Changing a nanobody against the UPF0102 protein HKN81_01090

Our target is HKN81_01090, a UPF0102 protein from a Gammaproteobacteria bacterium, with this sequence: MAEHLESGRGAERLARTRLERGGLSWIASNYRCRLGELDLVMSDDATLVVVEVRYRRSTRLMNPCETLTAPKLRRVALATRHFVQRHRRWRDAPVRFDVVGIHGPLNDARMNWIRGAFTIDNL

Our starting binder is a nanobody of 116 residues: EVQLVESGGGLVQAGGSLRLSCAASGSIPSDNSMGWYRQAPGKQRVVVASIGTSGGTIYSNSVKGRFTISRDNAKNTVYLQMNSLKPEDTAVYYCWLKIGVLFQYWGQGTQVTVSS

Here is the predicted structure of the unmutated complex.
């Protein structure tokens, strides 16, 4: 089944909706460059917020940050750099990295939004 | 290694003013951003203002018109002039430095207390 591709798009839409209800404003989805991809780019007042969406069909609760690997974080960092270079209004803004974990079937999913889930200062 | 040293916090009556300063030292590229975060008791740390070396500024909506951020590029020092202070501005204020896009550093913080 193509469940994986459909689940990823569905999870991203759920995450965006949850973040907007939490007061964030949408800027971009699925931003791609040669070096990486960003799932969601949002703003929170004066802060640029880069959001990684992690979906698992399993209903087992776990910290979604535990599955983020150093190579993945490096790719997120590079894509964020590329985004900021192309969107100069955000050049001097603080940057925050959030994770939204989504568990279970998409029609009955549970979400865990972790603000400031990681930093890139050592990459 | 980067170090941030804040100063200028204290106790002030509502309607008063304070000026915070923060000197950054260490290996700091000329293209950087500096600014301020604050954390009120029981609350999350939130942005107050930031400023780039080219003078571009960004302010939280909660402080626009009352706070002014400035910097001295030669000293890698950022300032926050806080006017018309309210009890809601009571927080620990953290100096913030961003190098490049992603390397972010925070100071130890300085307490600002605004009494009614």
């Amino acid at each position: 089944m193509a469940e994986h591709l459909e689940s990823g798009r569905g999870a991203e839409r759920l995450a965006r909706t949850r973040l907007e209800r939490g007061g964030l404003s949408w800027i971009a989805s699925n931003y791609r460059c040669r070096l990486g991809e960003l799932d969601l780019v949002m703003s929170d007042d004066a802060t640029l917020v880069v959001v990684e969406v992690r979906y698992r069909r399993s209903t087992r609760l776990m910290n979604p940050c535990e599955t983020l690997t150093a190579p993945k974080l490096r790719r997120v960092a590079l894509a964020t750099r590329h985004f900021v270079q192309r969107h100069r209004r955000w050049r001097d803004a603080p940057v925050r990295f959030d994770v939204v974990g989504i568990h279970g079937p998409l029609n009955d999913a549970r979400m865990n939004w972790i603000r400031g889930a990681f930093t890139i200062d050592n990459l | 290694e980067v170090q941030l040293v804040e100063s200028g916090g204290g106790l002030v009556q509502a309607g008063g003013s304070l000026r915070l300063s923060c000197a950054a030292s260490g290996s700091i590229p000329s293209d950087n951003s500096m600014g301020w975060y604050r954390q009120a008791p029981g609350k999350q740390r939130v942005v107050v203002a930031s400023i780039g070396t080219s003078g571009g500024t960004i302010y939280s909506n909660s402080v626009k018109g009352r706070f002014t951020i400035s910097r001295d590029n030669a000293k890698n020092t950022v300032y926050l002039q806080m006017n018309s202070l309210k009890p809601e501005d009571t927080a620990v204020y953290y100096c913030w430095l961003k190098i490049g896009v992603l390397f972010q550093y925070w100071g130890q913080g300085t307490q600002v207390t605004v009494s009614s």

Both chains are numbered sequentially, without an antibody numbering scheme. Every structure and binding effect here is computed, and none is measured in a laboratory.

Let's walk across the site. At its center, target residues R91 to V95 run from the end of a helix through a loop and into a strand. The binder meets them with S33 of CDR1, S50 and I58 of CDR2, W96, K98 and Q104 of CDR3, and framework residues Y37 and V47. To one side, the target's D45 and A46 loop meets binder residues V47, I58, S60 and N61. To the other, binder residues 101 to 103 lie between a target helix, carrying A77, T80, R81 and V84, and the target's tail, from I120 to L123.

Each round changes the best design so far, which we'll call the template, and is compared with it.

1. We begin with S33D in CDR1. The serine rests against the target's D92 and hydrogen-bonds to it. Predicted affinity decreases sharply, and the model cannot place the binder reliably. A likely reason is that aspartate brings extra bulk and a negative charge to a spot where a small hydroxyl suits the target's carboxylate.

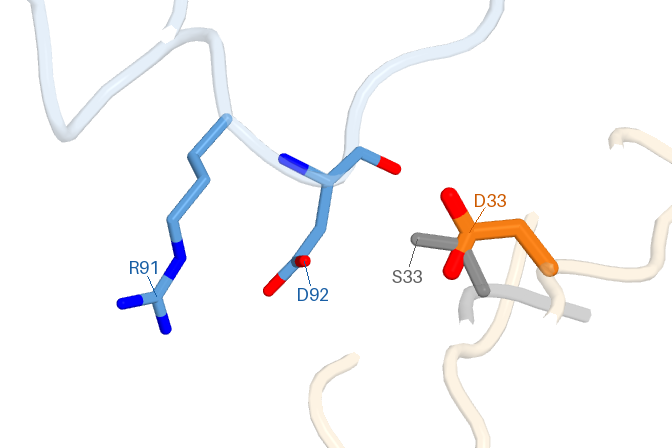
S33D beside target R91 and D92, with the old side chain in gray, the new one in orange and target residues in blue. Dashes in these pictures mark polar contacts in a single prediction; a bond that most other predictions lack is treated as absent in the text.

2. Next comes S33R/Q104Y. S33 is the partner of target D92, and Q104, in CDR3, hydrogen-bonds to the backbone of target V95. The predicted effect is strongly negative, with no dependable binding arrangement. Arginine could in principle pair with D92, but it may be too long for the space, and tyrosine lacks glutamine's amide. Either change could be responsible.

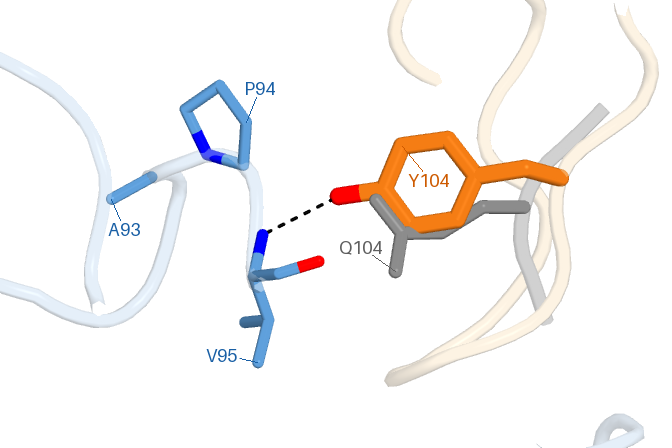
Q104Y with target A93, P94 and V95.

3. Now take S50L/V101W. S50 in CDR2 hydrogen-bonds to the backbone of target D92, while V101 in CDR3 lies against T80, R81 and V84 on the target helix. This pair is expected to reduce affinity greatly, and its position on the target is uncertain. Leucine has no hydroxyl to keep the bond, and tryptophan may crowd the helix.

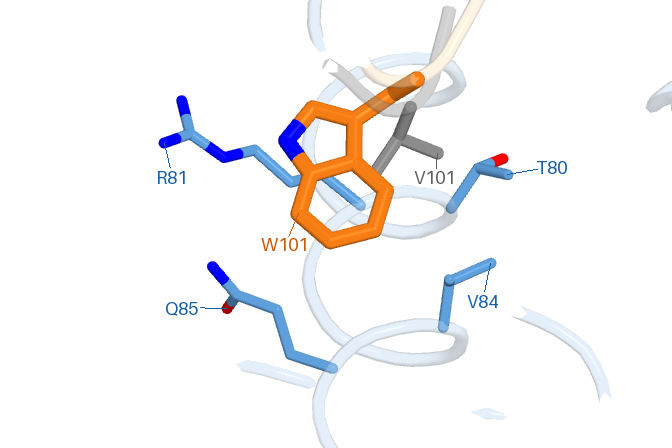
V101W with target T80, R81, V84 and Q85.

4. I58S/L102S alters two hydrophobic residues. I58 in CDR2 touches target A46 and A93, and L102 in CDR3 touches target A77, F97 and I120. The variant underperforms badly in silico, yielding no trustworthy complex. Serine probably covers too little of these nonpolar surfaces, though we cannot say which loss matters more.

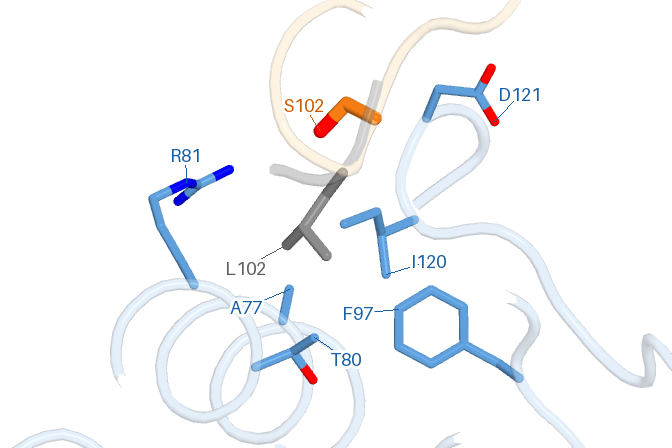
L102S with target A77, T80, R81, F97, I120 and D121.

5. With S33H we return to the serine that bonds to target D92. The change is expected to hurt a great deal, and the binder finds no well-defined placement. Histidine can donate a hydrogen bond and is not acidic, so charge alone would not explain both this result and S33D. Limited room could account for both.

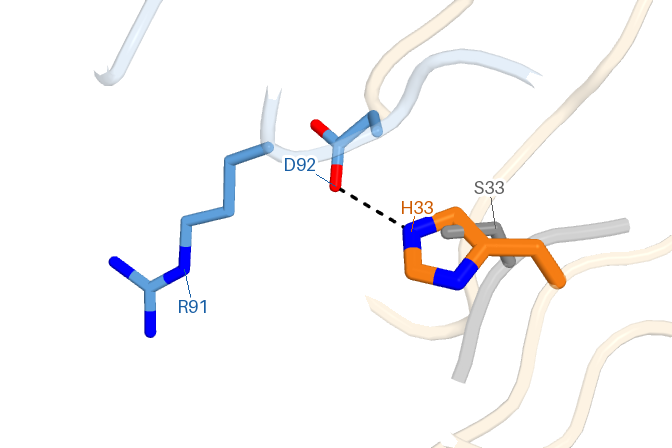
S33H with target R91 and D92.

6. S50T/I58F makes two changes in CDR2, at the serine bonded to the target's D92 backbone and the isoleucine touching target A46 and A93. Predicted affinity decreases, and the modelled complex is unreliable. Each change preserves the general chemistry but adds volume, which suggests that at least one of these positions is sensitive to shape.

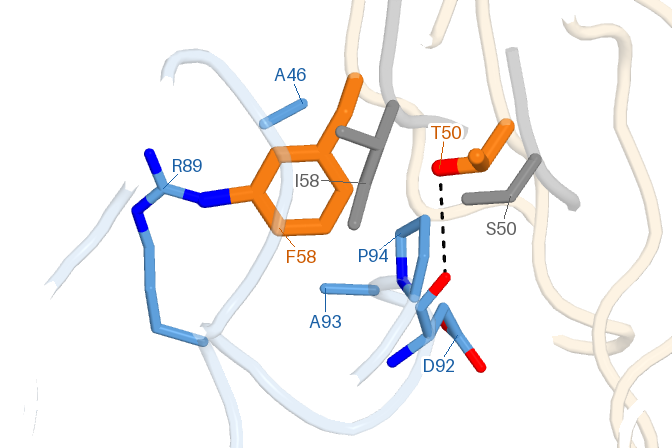
S50T/I58F with target A46, R89, D92, A93 and P94.

7. Consider F103W, in CDR3, where the phenylalanine leans on I120 and D121 in the target's tail. Predicted affinity is essentially unchanged, so we keep the template. The tryptophan contacts D121 and N122 instead. There seems to be room for a larger ring, but trading one neighbor for another brings no evident gain.

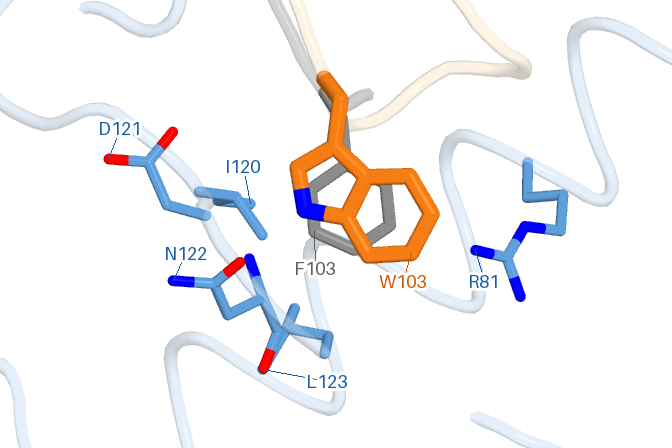
F103W with target R81 and residues I120 to L123.

8. In K98M/V101L, both changes fall in CDR3. K98 hydrogen-bonds to the backbone of target R91 and A93, and V101 lies along the target helix. The predicted effect is negative. M98 only grazes A93, L101 touches T80, R81 and V95, and the binder's L102 loses target A77. Methionine has no amino group to offer backbone carbonyls, so the missing hydrogen bonds are a plausible cause, although the leucine may contribute.

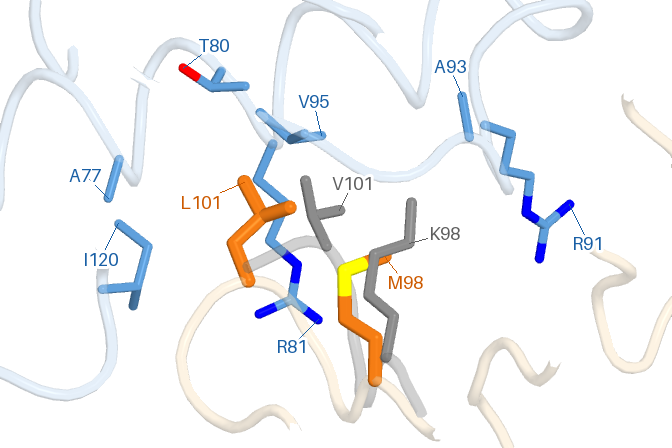
K98M/V101L with target A77, T80, R81, R91, A93, V95 and I120.

9. L102V/F103L changes adjacent CDR3 residues. L102 contacts target A77, F97 and I120, and F103 contacts I120 and D121. Together the changes are expected to enhance affinity, and this becomes the template. V102 gives up A77, keeps F97 and I120, and adds T80 and L123, while L103 meets I120 and N122. The binder's Q104 also settles against target V95. Smaller hydrophobic side chains may let the loop seat better between helix and tail, but the credit belongs to the pair.

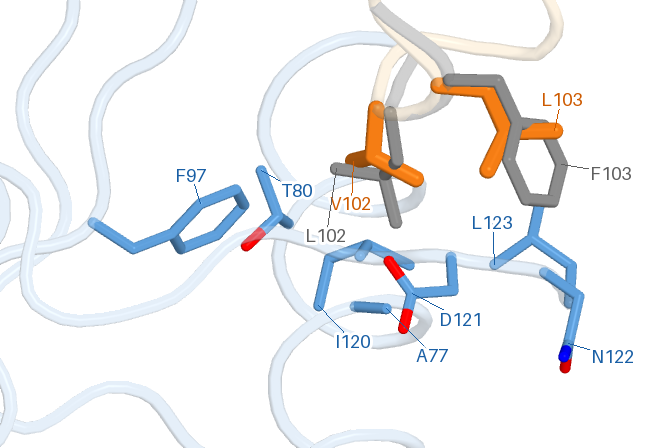
L102V/F103L with target A77, T80, F97 and residues I120 to L123.

10. We move to N32I/G52N, in CDR1 and CDR2. Both original residues make only glancing contact with target D92. Predicted affinity decreases steeply, and no convincing complex emerges. Such light contacts do little to explain the result. Perhaps a side chain at position 52 crowds D92, or one of the changes distorts its own loop.

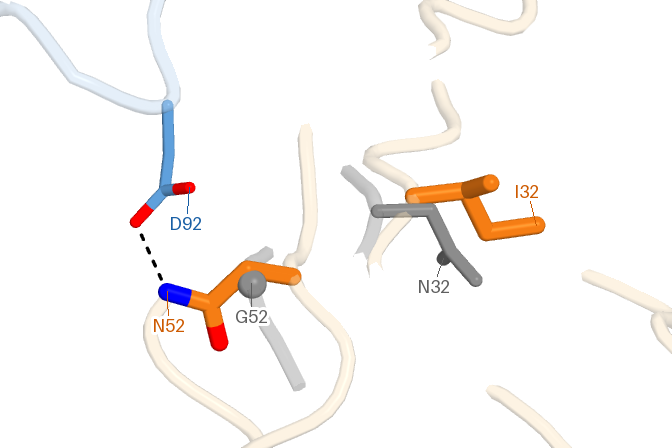
N32I/G52N with target D92.

11. Y59P replaces a CDR2 tyrosine that just brushes target A46. This design underperforms the template in silico. Proline brushes A46 too, so the contacts give no explanation. Because proline restricts the backbone and lacks an amide hydrogen, it may disturb the segment carrying the binder's I58, S60 and N61.

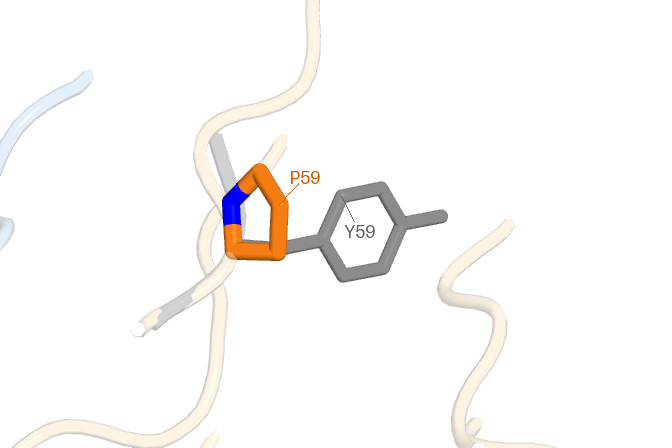
Y59P, with no target residue close enough to be drawn.

12. S33K puts lysine in place of the serine bonded to target D92. The predicted effect is severely negative, and the binder's placement is again in doubt. Opposite charge is evidently not enough. Acidic, aromatic and basic replacements each fare poorly on their own, and all are larger than serine, which points to a tight fit.

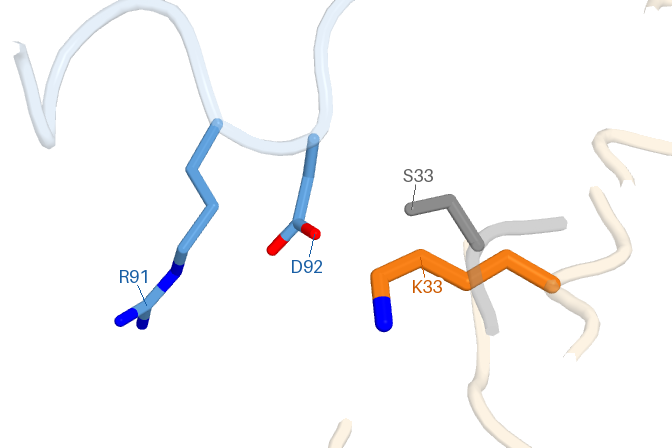
S33K with target R91 and D92.

13. Next is V102L/Q104E. V102 touches target T80, F97, I120 and L123, while Q104 rests against V95 and bonds to its backbone. The combination is expected to reduce affinity. L102 contacts A77, V95, F97 and I120, but E104 only skims P94 and V95, and the binder's L103 loses I120 and N122. The hydrogen bond to target D45 also passes from N61 to S60. Glutamate cannot donate a hydrogen bond as glutamine does, and leucine may displace its neighbor, so both changes are suspects.

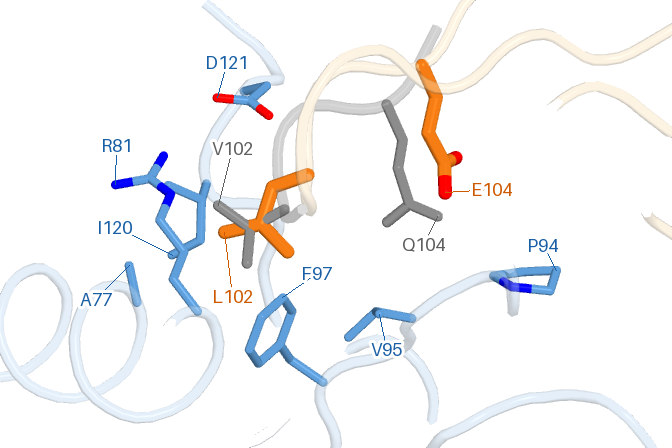
V102L/Q104E with target A77, R81, P94, V95, F97, I120 and D121.

14. W96V/Q104W involves both ends of CDR3. W96 covers target A93 and P94, and Q104 holds the V95 backbone. In silico the variant underperforms by a wide margin, without a credible bound structure. Valine probably leaves much of that nonpolar patch uncovered, and a tryptophan at 104 is unlikely to reproduce the glutamine's bond.

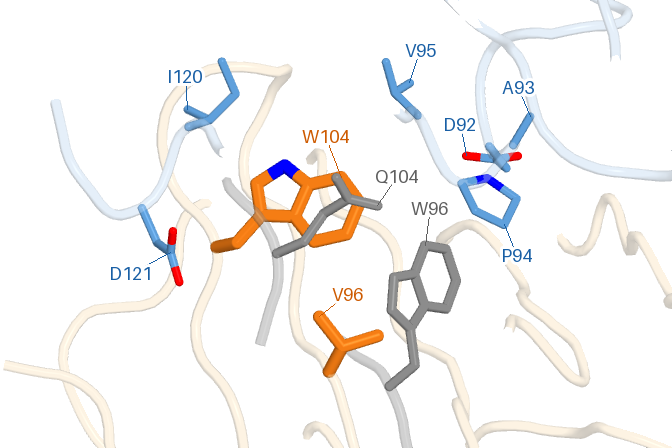
W96V/Q104W with target residues D92 to V95, I120 and D121.

15. In G100F/V102L, the CDR3 glycine lightly touches target R81 and L123, and the valine sits between the target's helix and tail. The predicted effect is about neutral, and the template stays. F100 makes only faint contact with R81 and N122. L102 lies against A77, T80, R81 and V95, the binder's L103 loses I120, and the bond to D45 again shifts from N61 to S60. The ring appears to find little to grip, while gains and losses around the leucine may cancel.

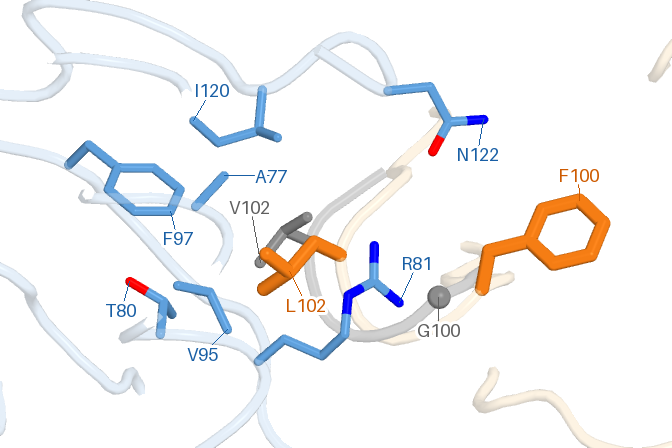
G100F/V102L with target A77, T80, R81, V95, F97, I120 and N122.

16. Y59W revisits the tyrosine at the fringe of target A46. Predicted affinity increases, and we carry the change forward. The tryptophan itself only brushes D45 and A46, but other contacts appear. The binder's D31 forms a salt bridge with target R91, I58 reaches D92, and the S60 bond to D45, seen in the starting design, is present again. The benefit therefore looks indirect. A large aromatic residue may support this segment in a way proline cannot.

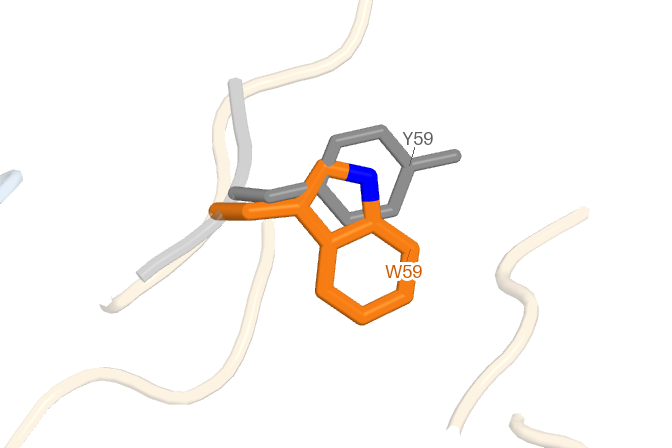
Y59W, with no target residue near enough to appear.

17. Now take G56S/V101S. G56 in CDR2 is in marginal contact with target D92, and in the current template V101 touches R81 and V84. The pair is expected to help, and it becomes the template. S56 stays marginal and S101 keeps both helix contacts, while the binder's V102 loses target F97. These contacts don't explain the gain. A small polar residue may suit the neighborhood of R81, or serine may steady CDR2, but neither change is tested alone.

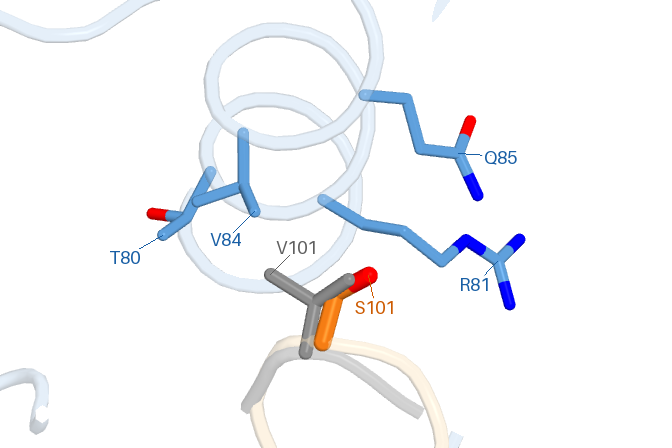
V101S with target T80, R81, V84 and Q85.

18. P29S/V102L pairs a CDR1 proline, which has no lasting contact with the target, with the valine now touching T80, R81, I120 and L123. Predicted affinity decreases substantially. S29 makes no steady contact either. L102 touches A77, T80 and I120, and the binder's L103 loses I120 and N122. Every return to leucine at 102 costs L103 its contact with I120, which suggests crowding. Since round 15 is neutral despite that loss, removing the proline may also matter.

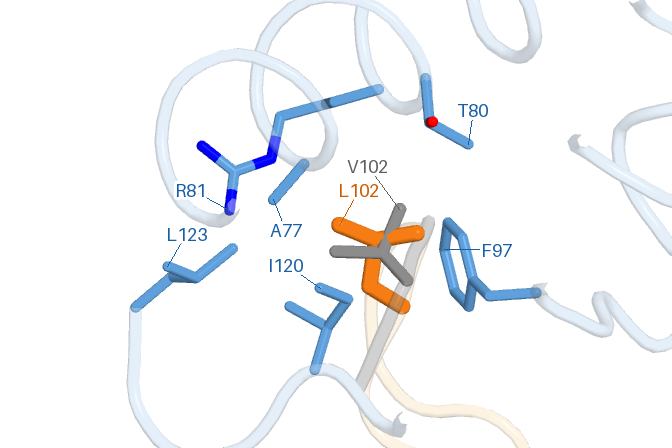
V102L with target A77, T80, R81, F97, I120 and L123.

19. S33Q/L103W changes the serine bonded to target D92 and the leucine lying along I120, D121 and N122. This is expected to hurt considerably, and the model settles on no reliable arrangement. Glutamine is the likelier cause, since other larger residues at 33 fare badly and tryptophan at 103 is tolerated in round 7. That round uses a different template, however, so the inference is tentative.

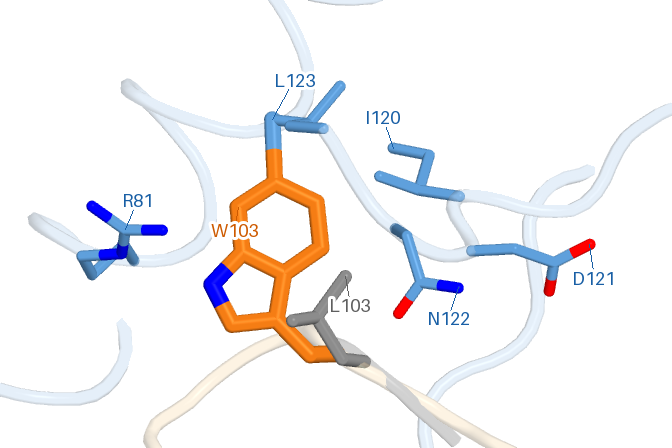
L103W with target R81 and residues I120 to L123.

The best design overall comes from round 17 and carries G56S/Y59W/V101S/L102V/F103L. It far outperforms the starting nanobody in silico, and its interface is modelled with confidence.

Its sequence is: EVQLVESGGGLVQAGGSLRLSCAASGSIPSDNSMGWYRQAPGKQRVVVASIGTSGSTIWSNSVKGRFTISRDNAKNTVYLQMNSLKPEDTAVYYCWLKIGSVLQYWGQGTQVTVSS

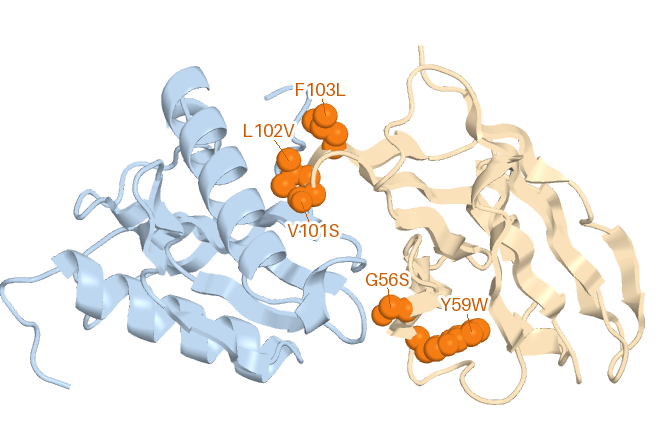
The whole final complex, with the target in pale blue, the binder in pale orange and the side chains that differ from the start as orange spheres.

So what does this target want from a binder? Around target residues R91 to V95, the predictions favor keeping the original hydrogen bonds: serine at binder position 33 for D92, serine at 50 for the D92 backbone, lysine at 98 for the R91 and A93 backbone, and glutamine at 104 for the V95 backbone. The evidence is firmest at 33, because the others change only in pairs. W96, I58, Y37 and V47 supply nonpolar cover for target A46, A93 and P94. At the edges, S60 and N61 bond to target D45, and D31 pairs with R91, although these three are never varied.

Between the target's helix and tail, the predictions favor compact side chains, with serine at 101 and the hydrophobic pairing of valine at 102 and leucine at 103. In CDR2 they favor tryptophan at 59, apparently for its effect on other contacts, and they accept serine at 56.

They argue against a larger residue at 33, whatever its charge, and against proline at 59. More tentatively, they discourage extra bulk at 50, 52 and 101, stripping hydrophobic surface from 58, 96 and 102, and giving up the side chains at 98 and 104 that hydrogen-bond to the target's backbone.